The starting design was a 64-residue helical minibinder, and its target was an HTH hxlR-type domain-containing protein from Actinomycetes.

Target sequence: MSGQRTYRQNCGLARALDVLGERWTILVVRELCMGPRRYKDLLEALPGIGTNMLAARLKTLESSKVIRSVVLPQPASTRAYELTDLGAKLRPILGQLGVWGFQLDVPIDDDAESRASWLMQAMLATADPAEAAALDAIVEVRAGTELMWIKADSGGVDLRCGTAGVGPDLVIDTDLPTFIALAFGGLSPTQAVKNGALRVGGNRKLLSKFFHAFRIRRPSSH

Starting binder: TRLRLSPENSREAIRLYQRAMSAGFVLGDDAEAERLNDAGRDLIFRVMRPQRREYRRERRRRGL

Backbone model:
């Protein structure tokens, strides 16, 4: 079948699955939640996806107006994909789906890949909006080989790949296991700095506030 | 520049913390989660202890 499959049900969930329900599709959207991504960046972020599969997923998402092609102004005229306004509404939904997924009783696969950017999206999904807004800062995070930044203020929370550019308020430099431990509350930021597992630049007073606001919490609730 | 775990120790620390998350987050076994967090902390800090001594020596040698 070369076309988009449908469940033929007049149901918002079924309509969503007609677009998102194929293997890899939601993970492609996950990567685009971090801002515009080049085709090769998406291939790199999704090991095991084939080029024909990625192209098919992007075509479906674009034809459904979830994403669009753009030309990045720097470096010179690089083609990328980004979420549309409709697609961007999936950010909080995918964050909550990821948190729900952590609750599944599935054995941890020791050989599976972990990435700080995936973890950061979960951190955003469990953050209390008031605590995130109270941070009122731009935080650049370097975790292993990954570079990203978050802006958290009264206007909301924004997460992007790459450097924050000029003047982040806090810079965090760590490795992936230390970042995982900090995100789940298994390691104190103060202890990590003291022991050399975490370096901090800029306004050090924001360090504990950042991990307090964005640590991953169990859904308390019901 | 921060101190670094070897690839082998990094993988082990990741395993310990992810299993701690699963124990607490999925199974509600807070005692097991804390035990695994302790093991992860101990691995990170004990493995980094010699690097911390060398790091401190290097800084003193450079007059920092």
């Amino acid at each position: 079948m070369s076309g988009q499959r449908t469940y033929r049900q007049n149901c918002g969930l079924a309509r969503a699955l007609d677009v998102l329900g194929e293997r890899w599709t939601i993970l492609v959207v996950r990567e685009l939640c971090m801002g515009p991504r080049r085709y090769k960046d998406l291939l790199e972020a999704l090991p095991g996806i084939g080029t024909n599969m990625l192209a098919a997923r992007l075509k479906t998402l674009e034809s459904s107006k979830v994403i669009r092609s753009v030309v990045l102004p720097q470096p010179a005229s690089t083609r990328a994909y980004e979420l549309t306004d409709l697609g961007a509404k999936l950010r909080p939904i995918l964050g909550q789906l990821g948190v729900w997924g952590f609750q599944l009783d599935v054995p941890i696969d020791d050989d599976a890949e972990s990435r700080a950017s995936w973890l950061m999206q979960a951190m955003l999904a469990t953050a209390d909006p008031a605590e995130a807004a109270a941070l009122d800062a731009i935080v650049e995070v370097r975790a292993g080989t990954e570079l990203m930044w978050i802006k958290a203020d009264s206007g909301g929370v924004d997460l992007r790949c790459g450097t924050a550019g000029v003047g982040p308020d806090l810079v965090i430099d760590t490795d992936l296991p230390t970042f995982i431990a900090l995100a789940f509350g298994g390691l104190s930021p103060t202890q990590a700095v003291k022991n050399g597992a975490l370096r901090v630049g800029g306004n050090r007073k924001l360090l504990s506030k950042f991990f307090h606001a964005f640590r991953i919490r169990r859904p308390s609730s019901h | 520049t921060r101190l670094r775990l070897s690839p082998e120790n990094s993988r082990e620390a990741i395993r310990l913390y992810q299993r701690a998350m699963s124990a607490g987050f999925v199974l509600g076994d807070d005692a097991e989660a804390e035990r695994l967090n302790d093991a992860g902390r101990d691995l990170i800090f004990r493995v980094m202890r010699p690097q911390r001594r060398e790091y401190r020596r290097e800084r003193r040698r450079r007059g920092l």

Every structure and every effect on binding described here came from a computer prediction, with nothing measured experimentally.

The binder's first helix ran from target P177 and I180 to target F102 and F184, with binder M21, F25 and V26 near its far end. The second helix lay along target G186, L187 and N195, while the binder's N-terminal loop reached target D173.

## Mutant 1: positions 11 and 28

The first mutant changed R to K at position 11 and G to D at position 28. Binder R11 had no steady partner, and G28, in the loop after the first helix, only grazed target R218.

The result was a better predicted binder and became the running best. Binder K11 formed a salt bridge with target D111, and D28 formed another with target R218. Pairing opposite charges probably helped, though the two contributions could not be separated.

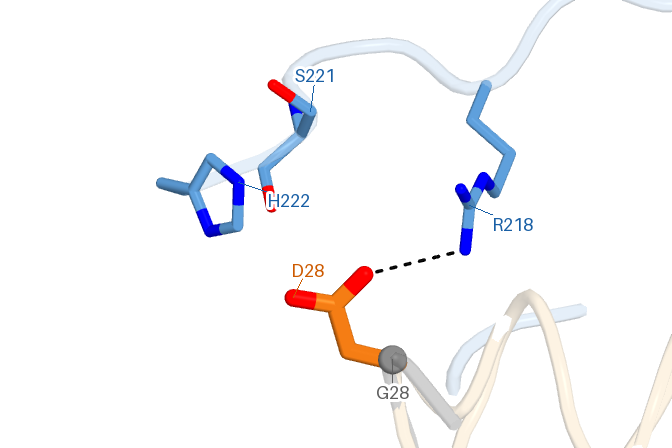
G to D at position 28 near target R218, with the old residue in gray, the new one in orange and target residues in blue. Each close-up shows one of several predicted models, with close polar atoms joined by dashes; the text goes by what most predictions agree on, which may be fewer bonds.

## Mutant 2: positions 10 and 13

Next came S to E at position 10 and A to L at position 13, replacing small first-helix residues that rested against target P177.

This was a poorer predicted binder than the running best. Both new side chains still touched P177, but binder F25 lost contact with target F102. Extra bulk against the rigid proline may have shifted the helix.

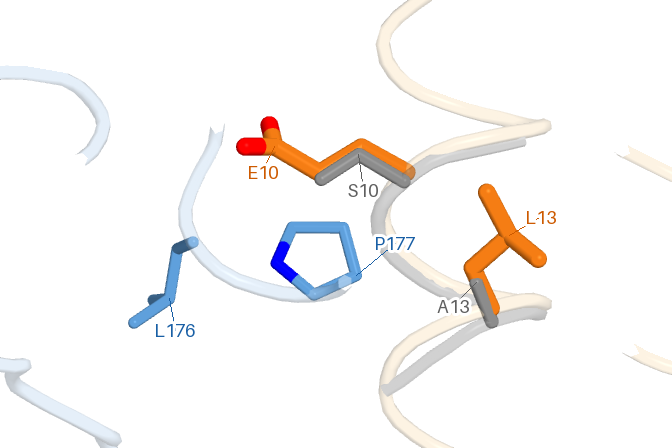
S to E at position 10 and A to L at position 13, beside target L176 and P177.

## Mutant 3: positions 21 and 48

M to Q at position 21 was paired with M to T at position 48. Binder M21 had lain against target F102 and F184, and M48, in the second helix, against target A197.

The pair made a far poorer predicted binder, which could not be placed reliably on the target. Polar side chains plausibly suited these hydrophobic surfaces badly, but either mutation could have been responsible.

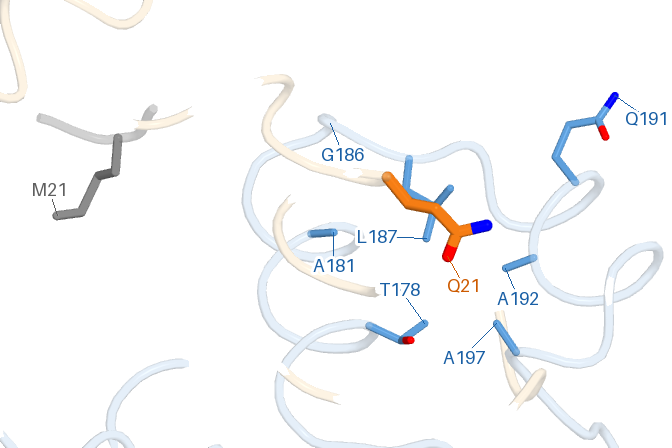
M to Q at position 21, with the mutant overlaid on the earlier pose and target A181, G186 and L187 shown.

## Mutant 4: position 1

T to V at position 1 altered the binder's tip, which had only brushed target R199.

As a predicted binder it was about level with the running best, so it was not kept. Valine made the same glancing contact, suggesting little role for this side chain, although binder Q18 lost its hydrogen bond to target S114.

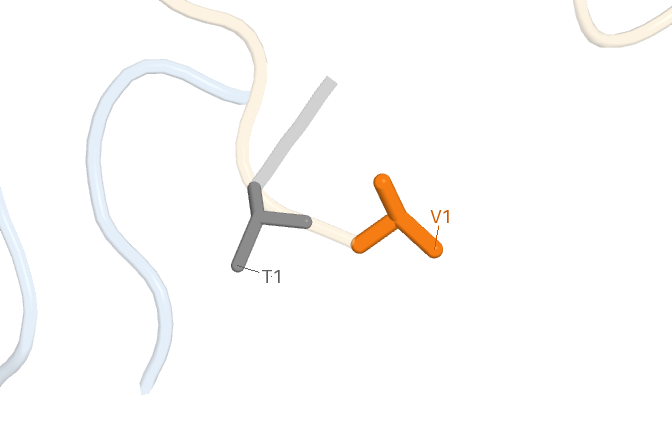
T to V at position 1, with the old binder overlaid on the new pose and no target residue near enough to draw.

## Mutant 5: position 26

V to Q at position 26 replaced a valine that sat at the end of the first helix, against target Q103 and D105.

A poorer predicted binder resulted, and its placement was uncertain. This spot may favor a compact, nonpolar side chain over a longer, polar one.

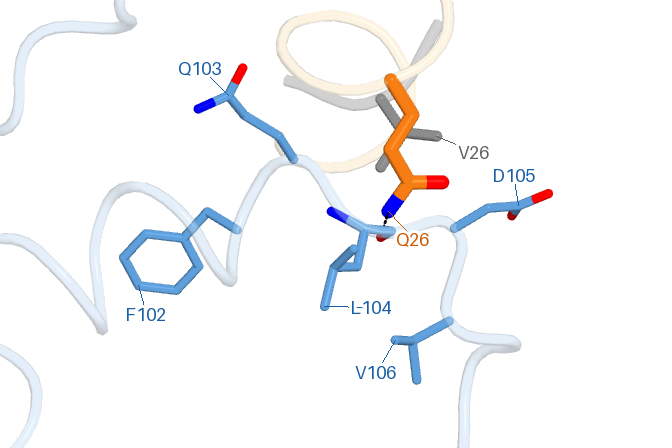
V to Q at position 26, near target Q103, L104 and D105.

## Mutant 6: positions 25 and 41

This mutant combined F to Y at position 25 with R to F at position 41. Binder F25 had nestled among target F102, Q103, F184, I216, R218 and P219, while R41, in the second helix, leaned on target L187.

It was a much poorer predicted binder, with no dependable position on the target. Burying tyrosine's hydroxyl in a largely hydrophobic pocket could have been costly, as could the new ring at position 41.

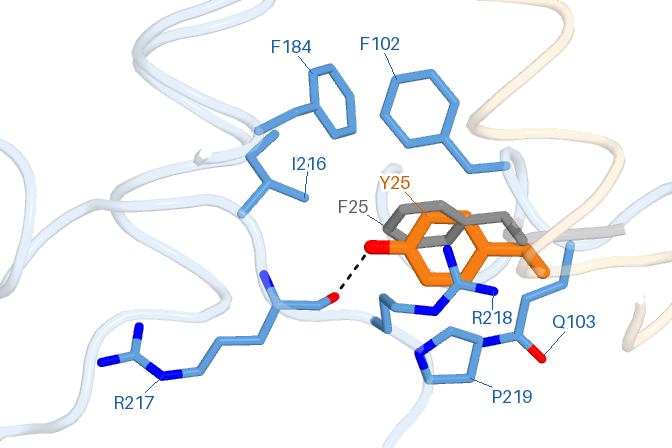
F to Y at position 25, among target F102, F184, I216 and R218.

## Mutant 7: positions 25 and 41

The same pocket-filling phenylalanine and the arginine beside target L187 were changed again, with F to D at position 25 and R to P at position 41.

This too was a far poorer predicted binder that lacked a trustworthy placement. Aspartate swapped a hydrophobic ring for a charge, and proline tends to disrupt helices, so either might have done the damage.

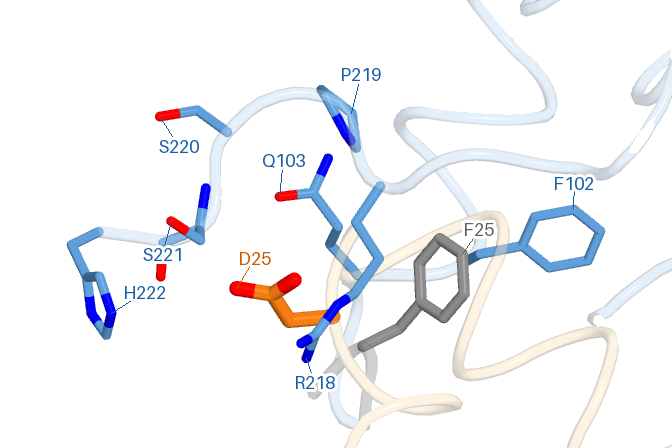
F to D at position 25, with the mutant overlaid on the earlier pose near target F102, Q103 and R218.

## Mutant 8: positions 5 and 15

L to Y at position 5 came with R to W at position 15. Binder L5, in the opening loop, had touched target D175 and P177, and R15 had met target D110.

The mutant was neither a better nor a poorer predicted binder, and was set aside. Binder Y5 had no steady contact, while W15 lay against target I108. Binder R19 lost its salt bridge to target D110 and R52 gained one to target D175, so gains and losses may have canceled.

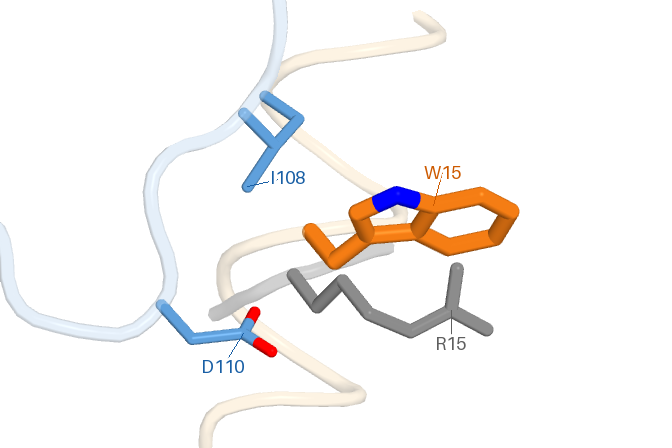
R to W at position 15, near target I108 and D110.

## Mutant 9: positions 25 and 28

Here the mutations were F to L at position 25, in the pocket by target F102, and D to H at position 28, where aspartate had paired with target R218.

Together they gave a poorer predicted binder. Binder L25 reached only target R218, and H28 hardly met that residue. An underfilled pocket, the lost salt bridge or both could explain the decline.

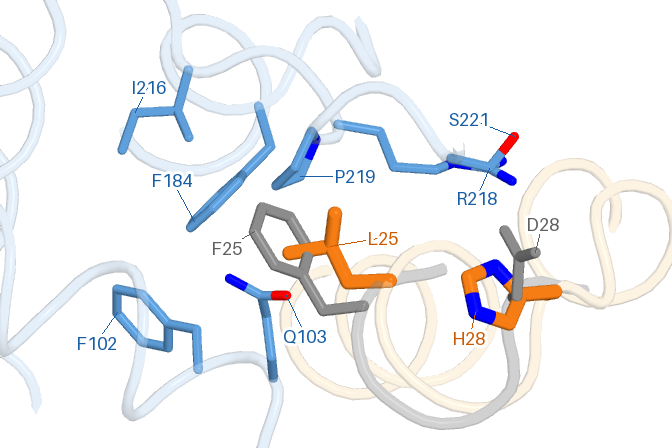
F to L at position 25 and D to H at position 28, with target F102, F184 and R218.

## Mutant 10: position 25

F to W at position 25 changed only the binder's ring among target F102, F184 and I216.

Tryptophan made a better predicted binder and joined the running best. It retained most of phenylalanine's neighbors and also reached target V99, so the larger ring probably filled the pocket more completely. Binder Q18 lost its hydrogen bond to target S114.

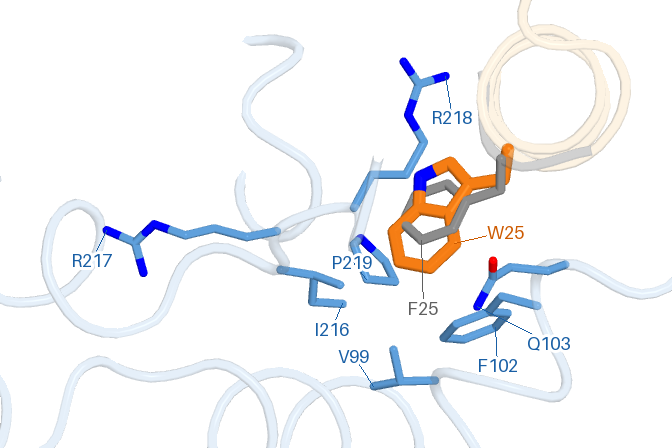
F to W at position 25, among target V99, F102, I216 and R218.

## Mutant 11: positions 19 and 26

R to N at position 19 accompanied V to H at position 26. Binder R19 had touched target I108 and formed a salt bridge with D110, while V26 lay along target Q103, L104 and D105.

The outcome was a far poorer predicted binder whose docking was unclear. That fitted a preference for a compact residue at position 26, though losing arginine's charge may also have mattered.

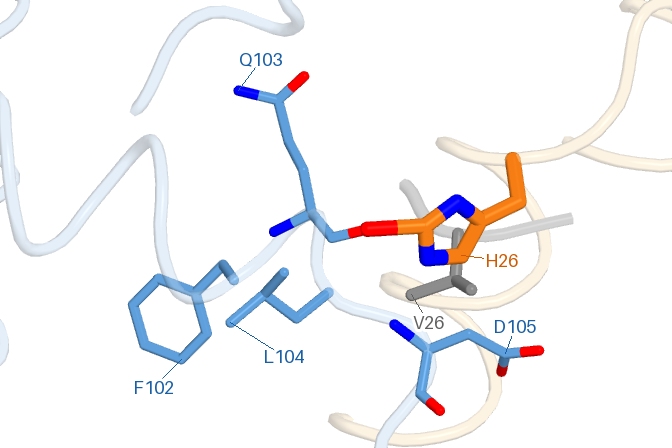
V to H at position 26, beside target Q103, L104 and D105.

## Mutant 12: position 25

W to E at position 25 replaced the tryptophan lodged against target V99, F102 and F184.

On its own, this produced a far poorer predicted binder with no reliable placement. Glutamate presumably could neither fill the hydrophobic pocket nor comfortably bury its charge there.

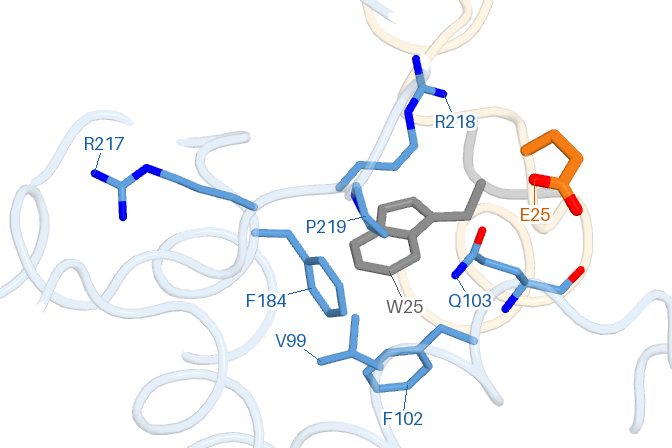
W to E at position 25, with the mutant overlaid on the earlier pose near target V99, F102 and F184.

## Mutant 13: position 41

R to N at position 41 shortened the side chain resting on target L187.

This mutant was a better predicted binder and took over as the running best. Binder N41 kept that contact and hydrogen-bonded to the backbone of target G186, as arginine had in the starting design. The short amide may have fitted this loop more neatly. Binder I44 also gained contact with target T178, while R2 lost its hold on target T174.

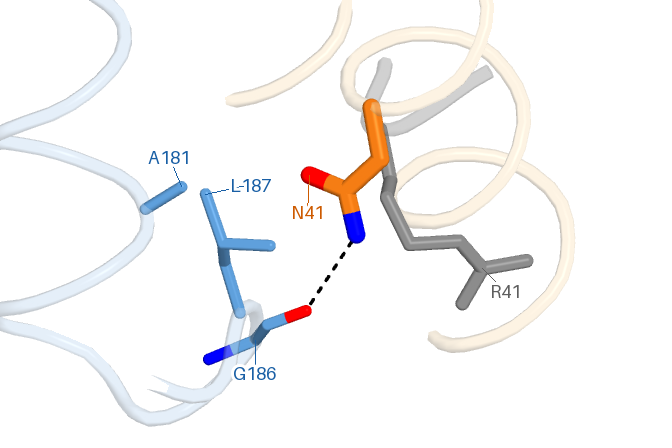
R to N at position 41, near target A181, G186 and L187.

## Mutant 14: positions 3 and 22

L to R at position 3 was combined with S to Y at position 22. Binder L3 had only skimmed target G196, as S22 had target I108.

The combination was a better predicted binder, and both mutations were carried forward. Binder R3 found no steady partner, but Y22 lay against target P107 and I108 and hydrogen-bonded to D105. Binder Q18 also regained its bond to target S114. Tyrosine's ring and hydroxyl seemed suited to this partly nonpolar, partly acidic loop, although neither mutation was tested alone.

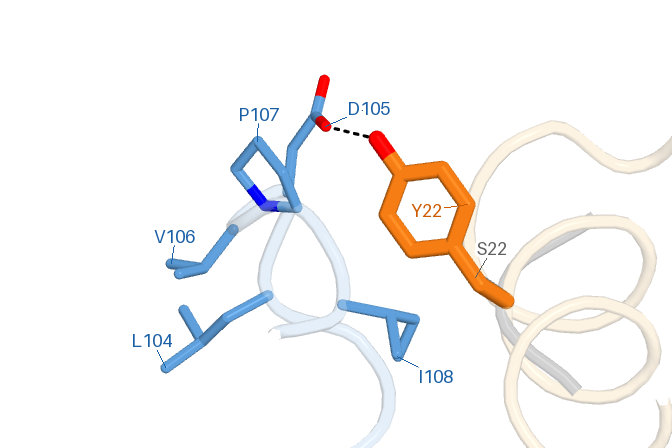
S to Y at position 22, beside target D105, P107 and I108.

## Mutant 15: position 18

Q to T at position 18 replaced a first-helix glutamine that touched target I108 and hydrogen-bonded to S114.

It was a comparable predicted binder, and glutamine stayed. Threonine kept only the contact with target I108, suggesting that the hydrogen bond added little.

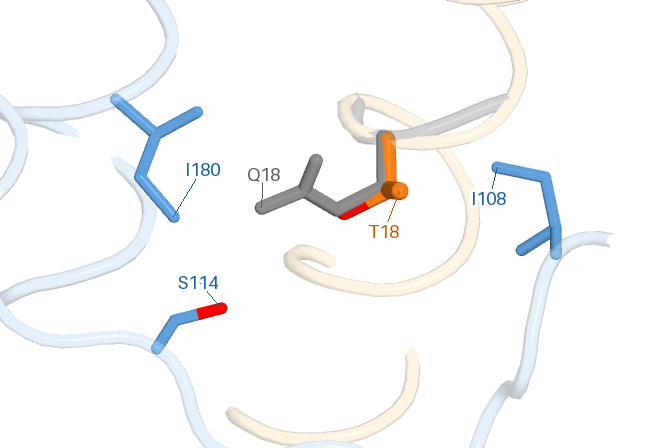
Q to T at position 18, near target I108, S114 and I180.

## Mutant 16: position 2

R to M at position 2 removed an arginine that formed a salt bridge with target D173 but also lay against the positively charged target R199.

This predicted binder roughly matched the running best and did not replace it. Methionine still touched target R199, and losing an attraction along with a repulsion may have evened out.

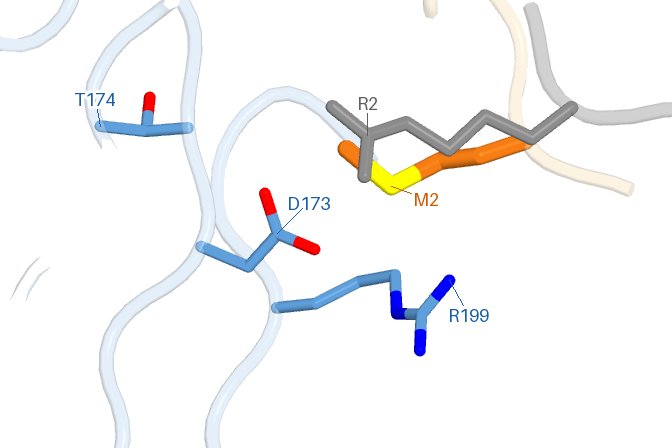
R to M at position 2, near target D173, T174 and R199.

## The overall design

Mutant 14 was the best overall, a far better predicted binder than the start, with a confidently modeled interface. Its new residues were R3, K11, Y22, W25, D28 and N41.

Final binder: TRRRLSPENSKEAIRLYQRAMYAGWVLDDDAEAERLNDAGNDLIFRVMRPQRREYRRERRRRGL

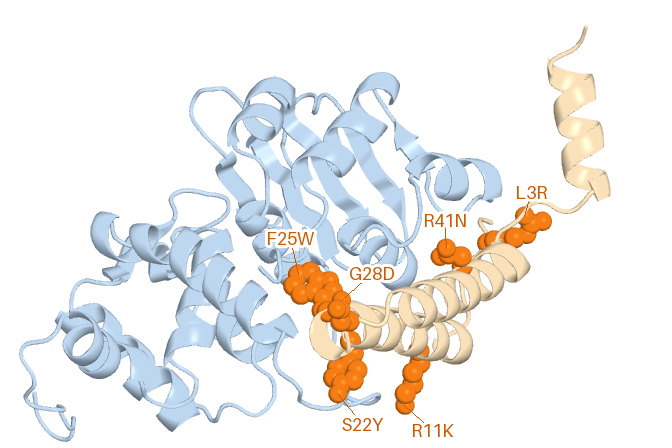
The final complex, with the target in pale blue, the binder in pale orange and side chains that differ from the start as orange spheres.

The predictions favored tryptophan at binder position 25, filling the pocket around target V99, F102 and F184, with a compact valine at 26. They also favored asparagine at 41, bonded to the backbone of target G186. Evidence from paired mutations, which was less direct, supported binder Y22 against target D105 to I108, methionines at 21 and 48, and small residues at 10 and 13 facing target P177. It likewise supported complementary charges, with binder K11, R19 and D28 meeting target D111, D110 and R218, respectively.

Binder positions 1, 2, 5, 15 and 18 tolerated the mutations tried. The predictions argued most directly against a negative charge at 25 or a longer polar side chain at 26, and more tentatively against crowding target P177, making the methionine sites polar, or putting proline or phenylalanine at binder position 41.